# Nanobody substitutions against a Piscirickettsiaceae protein

The target is a putative addiction module antidote protein from Piscirickettsiaceae.

Target sequence, possibly a single domain: MKTKPYNPFDHLLNRDEISEYLTAAIEDDDPTVFITALGHVIRHKGVAATAKESGLNRESLYKFISGKTKPQWNTVSKLTHSMGVKLTASM

Starting nanobody, numbered sequentially along the chain: QVQLVESGGGLVQAGGSLRLSCAASGSTVSGYVMGWYRQAPGKQRELVAVIFAGVYTKYADSVEGRSTISSDNAKNTVYLQLSSLKPEDTAVYYCNAIPSKGDTEADFADYWGQGTQVTVSS

In silico complex, binder last:
């Protein structure tokens, strides 16, 4: 009988590698790739910890990682800021 | 849910090359963290290479510089190209898929193929 699900992201990526992954994802032509990547990072940190740090409720986070909704930019912004992910623009 | 089938293993001489394939069905590989792991007799399963959402790759130190993981979304297949093979690379190689999305805790369990044997002779 299982009491807690396995988190397969443990030990796969360190902080710098997560930044590299997110950078590669946002540069992809498919905008959903970045949303997918953020979902993976939320699973890495844990939903409970992410909710506490971002100020988003758990329901909003589960909707985000479900892949069934298009998140508002406000949601994305809160997540990236709470994770210490800094998005920059260059021309 | 996704089903994974590995192929491409076999017997090869040291210094040779192989390409392993992991054909996926039931879901697209682009939404997963796809990985290759290996297990030699008497040893624990270890990571070889992983590709995140088709855009970011990471390799174990033991195979860095002589392996390449890639994905082909049209064929829904992930590949592991191994070169400069050594007897130490002898193992069963497993494909693994970690979902990016799910509605429940159970939906986040990873998926494994049955494995393909690679044997490197000296």

All structures and outcomes here are predictions from a structural model, unverified by experiment.

## CDR2 and the target's Tyr21

What does leucine in place of the binder's Phe52 do? The modelled interface improves, and this candidate becomes the running best. Phenylalanine lies against the target's Phe9, Leu12, Leu13 and Tyr21, while leucine keeps only Leu13 and Tyr21. Elsewhere, the binder's Asp110 gains a hydrogen bond to the target's Tyr6, and its Ser100 stops packing against His40. A smaller nonpolar side chain may fit this hydrophobic patch more comfortably.

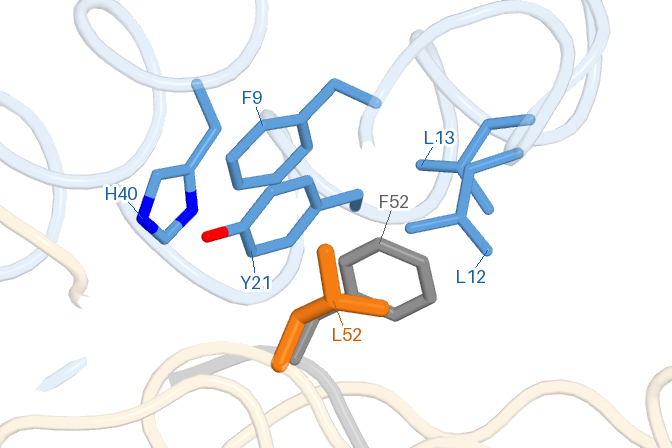
Leucine in place of Phe52 near the target's Phe9, Leu13 and Tyr21, with the old side chain gray, the new one orange and target residues blue. Each close-up shows one of several predicted models, with close polar atoms joined by dashes; some don't hold up in repeat predictions, and the text doesn't count them.

How does glycine fare in place of the binder's Tyr56? Predicted affinity is far lower. Tyrosine rests against the target's Glu17, Glu20 and Tyr21 and hydrogen-bonds to Glu20. With glycine, the model cannot place the binder reliably, which suggests that this side chain helps anchor it.

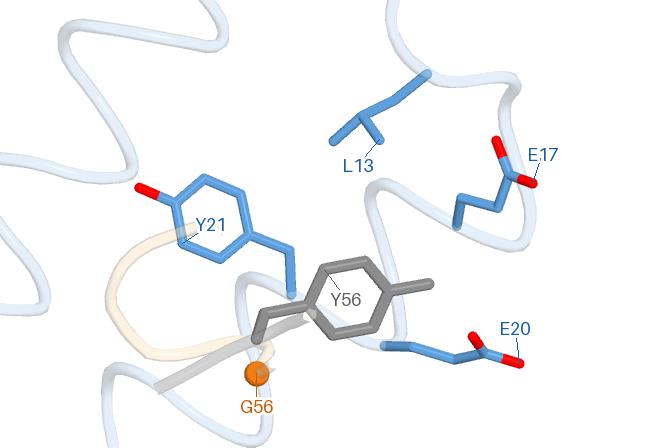
Glycine in place of Tyr56, laid onto the earlier pose beside the target's Glu17, Glu20 and Tyr21.

## CDR3 and its surroundings

What follows from leucine in place of the binder's Asp103? The predicted effect is neutral, so the running best stands. A salt bridge to the target's Lys68 gives way to glancing contact with Tyr62 and Ile65, and the binder's Val50 settles against the target's Leu12. The salt bridge appears dispensable.

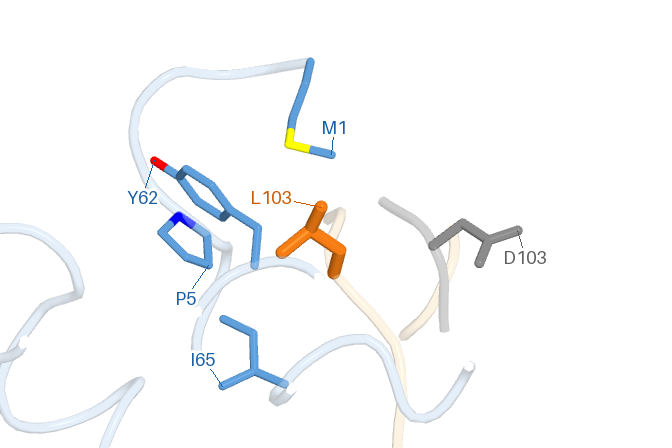
Leucine in place of Asp103 near the target's Tyr62 and Ile65, with the old binder laid onto the new pose.

What if the binder has isoleucine in place of Val50, asparagine in place of Lys101 and histidine in place of Phe108? The modelled interface deteriorates. Ile50, like valine, only grazes the target's Leu12, now brushing Leu13 too. Asn101 trades packing against Gly67 for faint contact with Arg43 and Ile65. His108 moves to the target's Pro8, giving up packing against Arg43 and Ile65 and a backbone hydrogen bond to Arg43. The binder's Leu52 and Asp110 also lose packing, and no single substitution can be blamed.

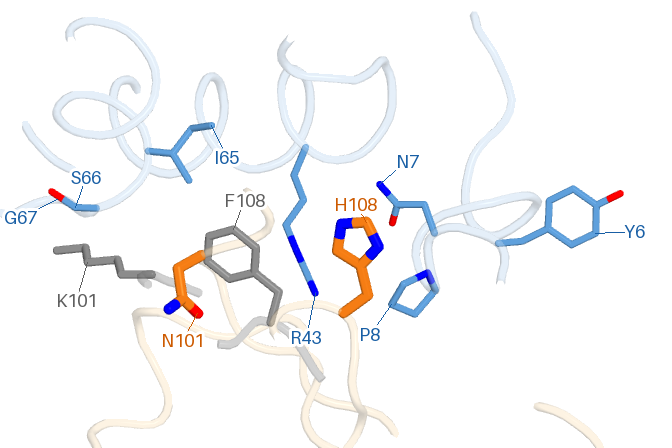
Histidine in place of Phe108 and asparagine in place of Lys101, with the target's Pro8, Arg43, Ile65 and Gly67.

And with isoleucine in place of the binder's Val33, valine in place of Ser100 and tyrosine in place of Phe108? This combination is predicted to weaken binding. Ile33 reaches beyond the target's Phe9 to Leu12 and His40. Val100 lies against His40 but lacks serine's hydrogen bonds to His40 and Arg43, and Tyr108 leaves Arg43 and Ile65 to skim Asn7. The lost polar contacts may outweigh the added packing, though the substitutions cannot be judged separately.

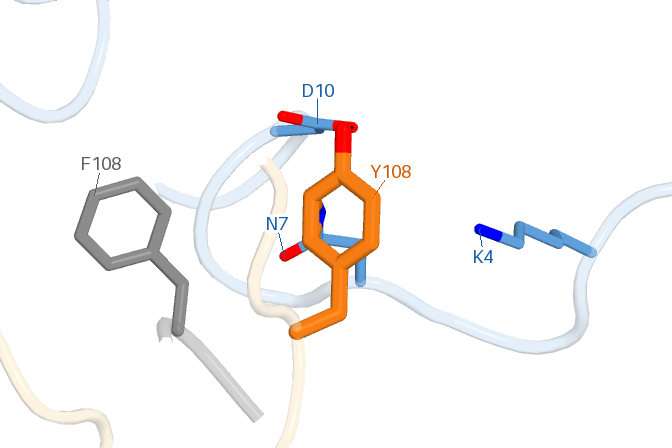
Tyrosine in place of Phe108 near the target's Lys4, Asn7 and Asp10, with the old binder laid onto the new pose.

What comes of asparagine in place of the binder's Ser100? Predicted affinity is higher, and the substitution is carried forward. Asparagine retains the hydrogen bond to the target's His40 and the backbone hydrogen bond to Arg43, and adds packing against Thr36. The binder's Tyr56 loses its packing against Glu17. The longer amide probably helps by filling more space while remaining able to hydrogen-bond.

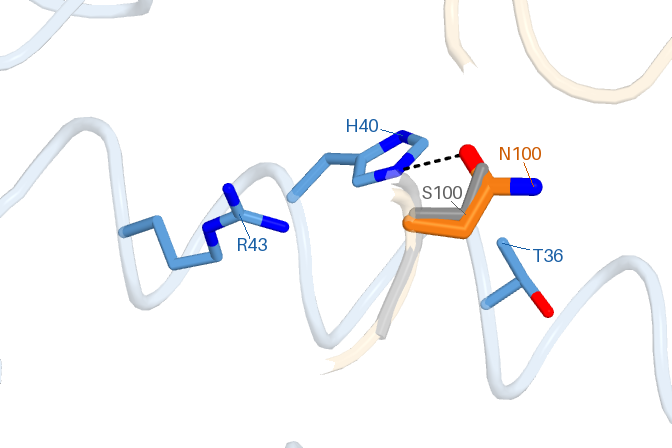
Asparagine in place of Ser100, with the target's Thr36, His40 and Arg43.

How does the binder respond to arginine in place of Lys101? Predicted affinity is about the same, and lysine stays. Both long, positively charged side chains lie along the target's Ser66 and Gly67, so this loop seems to accept either. The binder's Tyr56 regains contact with Glu17 without evident benefit.

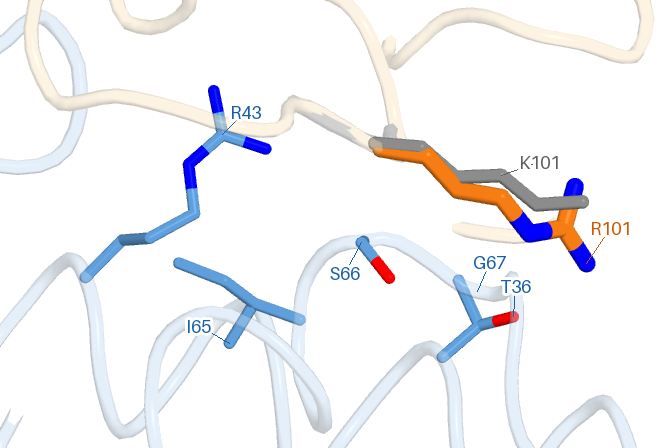
Arginine in place of Lys101, with the target's Ile65, Ser66 and Gly67.

## CDR2 and CDR3 across the target's helices

What happens with leucine in place of the binder's Ala53, glutamine in place of Thr104 and glycine in place of Phe108? The predicted effect is positive, and all three substitutions enter the running best. Alanine touches only the target's Tyr21, whereas leucine also reaches Val33, Thr36, Ala37 and His40 on a neighboring helix. Gln104 meets the target's Tyr62, where threonine has no lasting contact. Gly108 gives up Arg43 and Ile65 and merely brushes Tyr6 and Pro8.

Elsewhere, the binder's Lys58 gains packing against Leu13, Asn100 gains a backbone hydrogen bond to His40, and Asp103 loses its salt bridge. Filling the largely nonpolar space between the helices is a plausible source of the gain, but Leu53 is never tested alone.

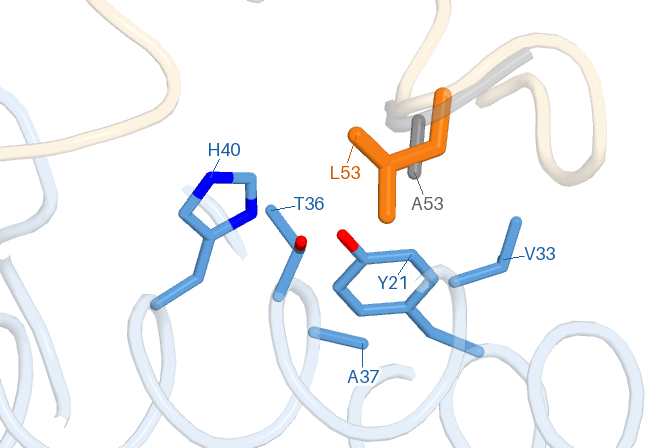
Leucine in place of Ala53, with the target's Tyr21, Val33, Thr36, Ala37 and His40.

What about phenylalanine in place of the binder's Tyr56, glutamate in place of Gly108 and asparagine in place of Asp110? The modelled interface deteriorates. Phe56 lies against the target's Glu17, Glu20 and Tyr21 but has no hydroxyl to bond with Glu20. Glu108 finds no stable partner. Asn110 stays against the target's Tyr6 but loses the hydrogen bond to it and the contact with Pro8. Either missing hydrogen bond could contribute.

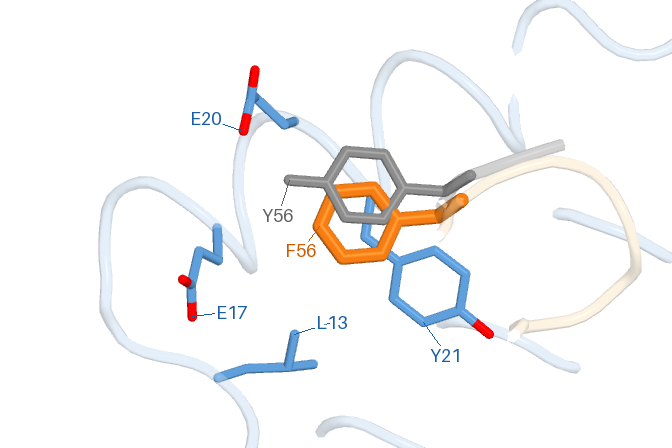
Phenylalanine in place of Tyr56, with the target's Leu13, Glu17, Glu20 and Tyr21.

What does glutamine do in place of the binder's Leu52? It is predicted to weaken binding greatly. Leucine nestles against the target's Leu13 and Tyr21, while the glutamine candidate has no dependable binding position. Since phenylalanine and leucine both support a complex, the likely problem is a polar amide in a hydrophobic patch.

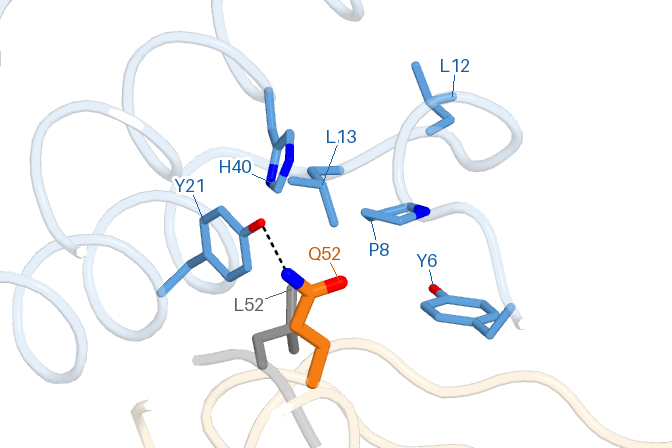
Glutamine in place of Leu52, with the target's Leu12, Leu13 and Tyr21.

How does methionine compare in place of the binder's Val55? Predicted affinity is lower. Valine fits among the target's Tyr21, Ala24, Ala25, Asp28 and Val33, and methionine loses Tyr21 and Asp28. The binder's Leu47 also comes away from Leu12, and its Leu52 and Lys58 from Leu13, although Asn100 gains packing against His40. The longer side chain may keep CDR2 from seating closely.

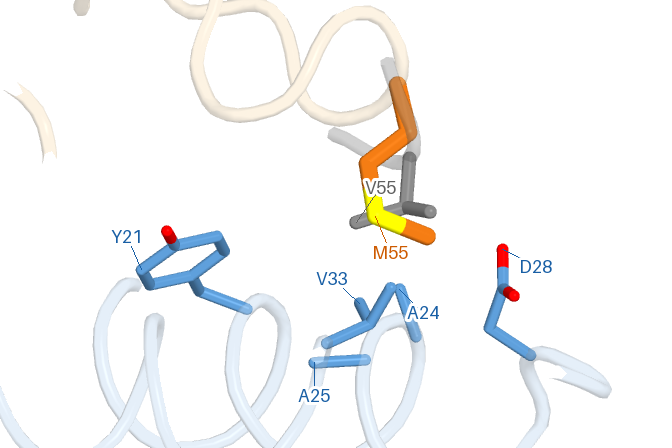
Methionine in place of Val55, with the target's Tyr21, Ala24, Ala25, Asp28 and Val33.

## Backbone contacts and the flanks of the interface

What is the effect of serine in place of the binder's Gly102? The modelled interface is essentially unchanged in quality, and glycine is retained. Both residues make backbone-to-backbone hydrogen bonds with the target's Ile65 and Ser66, which a small side chain apparently leaves undisturbed. The binder's Gln104 loses contact with Tyr62 at little apparent cost.

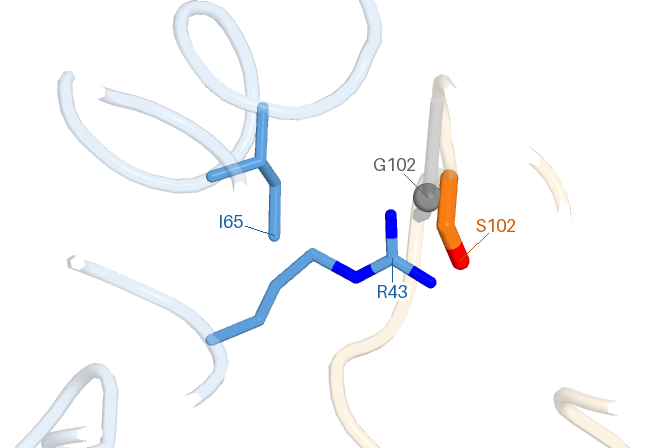
Serine in place of Gly102, with the target's Arg43 and Ile65.

What if the binder carries valine in place of Tyr56, isoleucine in place of Gly102 and leucine in place of Asp110? The predicted effect is strongly negative. Val56 still meets the target's Glu20 and Tyr21, but without the hydrogen bond. Ile102 abandons Ile65 and Ser66, forming backbone hydrogen bonds to Thr32 and Thr36 and lying against Thr32, Gly67, Lys68 and Lys70. Leu110 loses the hydrogen bond to Tyr6 and hardly reaches it. The binder shifts, pulling Leu53 off the target's Thr36, Ala37 and His40. Its new contacts apparently do not compensate, and each substitution could share the responsibility.

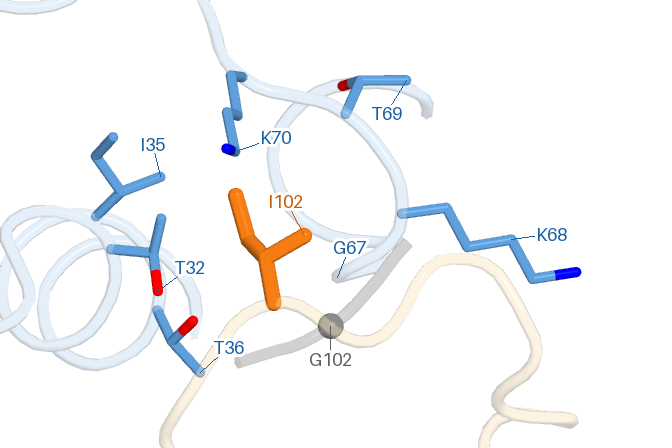
Isoleucine in place of Gly102 near the target's Thr32, Thr36, Gly67 and Lys68, with the old binder laid onto the new pose.

What results from proline in place of the binder's Leu53, leucine in place of Lys58 and serine in place of Asp103? Predicted affinity is much lower, and no trustworthy complex emerges. In the running best, Leu53 spans the target's helices, while Lys58 forms a salt bridge with Glu17 and a hydrogen bond to the backbone of Leu12. Proline could distort CDR2, and leucine can make neither polar interaction. Asp103 only grazes the target's Tyr62, so the CDR2 substitutions are the likelier causes.

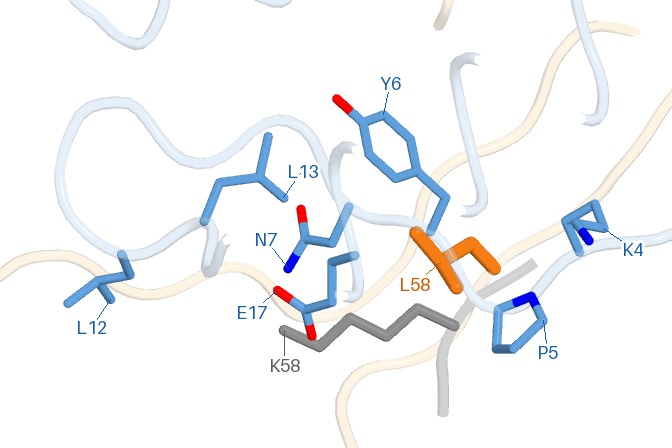
Leucine in place of Lys58, with the target's Leu12, Leu13 and Glu17.

How does the binder do with glutamate in place of Val55, arginine in place of Tyr56 and leucine in place of Asp110? The modelled interface deteriorates sharply, and the binder sits in a different position. Glu55 holds none of valine's contacts, perhaps because a carboxylate suits neither the nonpolar site nor the target's nearby Asp28. Arg56 only skims Glu20, Thr23, Ala24 and Glu27, despite their net negative charge. Leu110 exchanges the hydrogen bond to Tyr6 for packing against Asn7, still touching Pro8. The individual costs remain unknown.

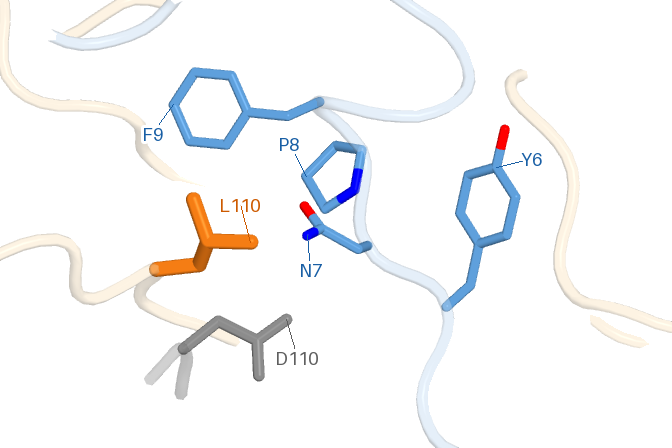
Leucine in place of Asp110, with the target's Tyr6, Asn7, Pro8 and Phe9.

What does aspartate bring in place of the binder's Tyr56? It is predicted to weaken binding severely, leaving the binder's placement uncertain. The ring that lies against the target's Glu20 and Tyr21 is gone, along with the hydroxyl that bonds to Glu20. Repulsion from Glu17 and Glu20 may add to the damage, but glycine's similar result suggests that losing tyrosine is enough.

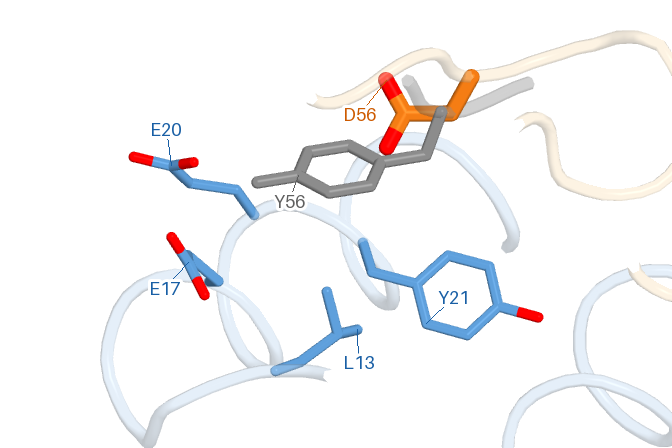
Aspartate in place of Tyr56, laid onto the earlier pose beside the target's Glu17, Glu20 and Tyr21.

And valine in place of the binder's Pro99? The predicted effect is large and negative. Proline's backbone hydrogen-bonds to the target's Arg43, whereas valine makes no persistent contact. The binder's Asn100 and Gly102 pick up hydrogen bonds to Arg43, but Leu47, Leu52 and Val55 lose packing against the target's Leu12, Leu13 and Tyr21, respectively. Proline's rigid ring may hold CDR3 in a shape that lets the rest of the binder settle.

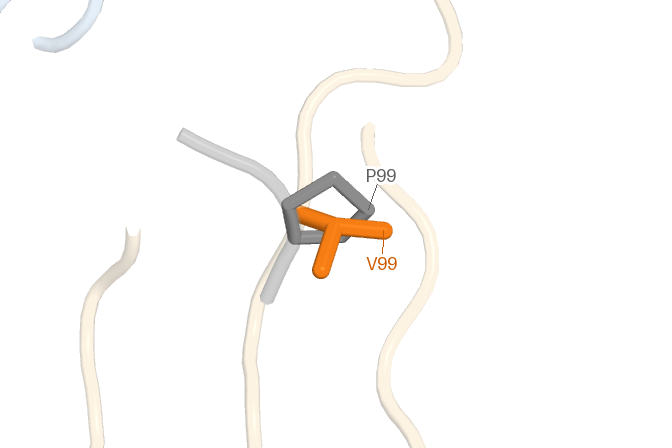
Valine in place of Pro99, with no target residue close enough to be drawn.

## What this target wants from a binder

The best design overall has leucine in place of both Phe52 and Ala53, asparagine in place of Ser100, glutamine in place of Thr104 and glycine in place of Phe108. Its interface is modelled with confidence, and its predicted affinity is far higher than the starting nanobody's.

Its sequence: QVQLVESGGGLVQAGGSLRLSCAASGSTVSGYVMGWYRQAPGKQRELVAVILLGVYTKYADSVEGRSTISSDNAKNTVYLQLSSLKPEDTAVYYCNAIPNKGDQEADGADYWGQGTQVTVSS

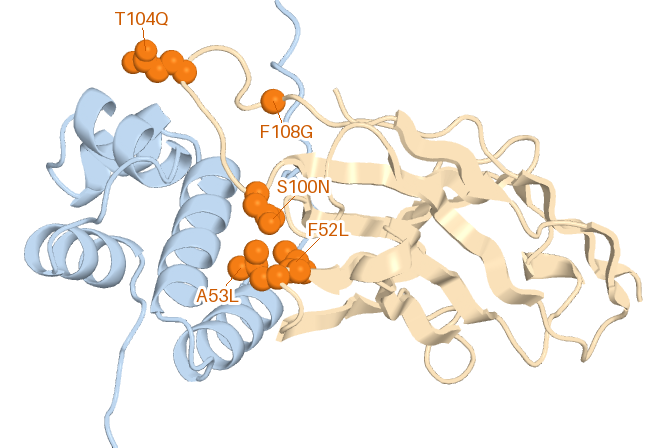
The whole final complex, with the target pale blue, the binder pale orange and side chains that differ from the start as orange spheres.

The predictions favor a nonpolar CDR2 core around the target's Tyr21: leucine at binder position 52, compact valine at 55 and probably leucine at 53, reaching toward the target's Val33 and Ala37. Beside this core, they favor Tyr56, whose ring and hydroxyl both engage the target's Glu20. The binder's Lys58, paired with Glu17, and Asp110, bonded to Tyr6, also look worth keeping, although they are only changed alongside other residues.

In CDR3, the predictions favor Pro99 and Asn100 facing the target's His40 and Arg43, and glycine or serine at 102 for backbone pairing with Ile65 and Ser66. Position 101 accepts lysine or arginine, and 103 need not form a salt bridge.

They argue against glutamine at 52, methionine at 55, and replacing Tyr56 or Pro99. Proline at 53, a charge at 55 and bulk at 102 are also suspect, though that evidence comes from combined substitutions.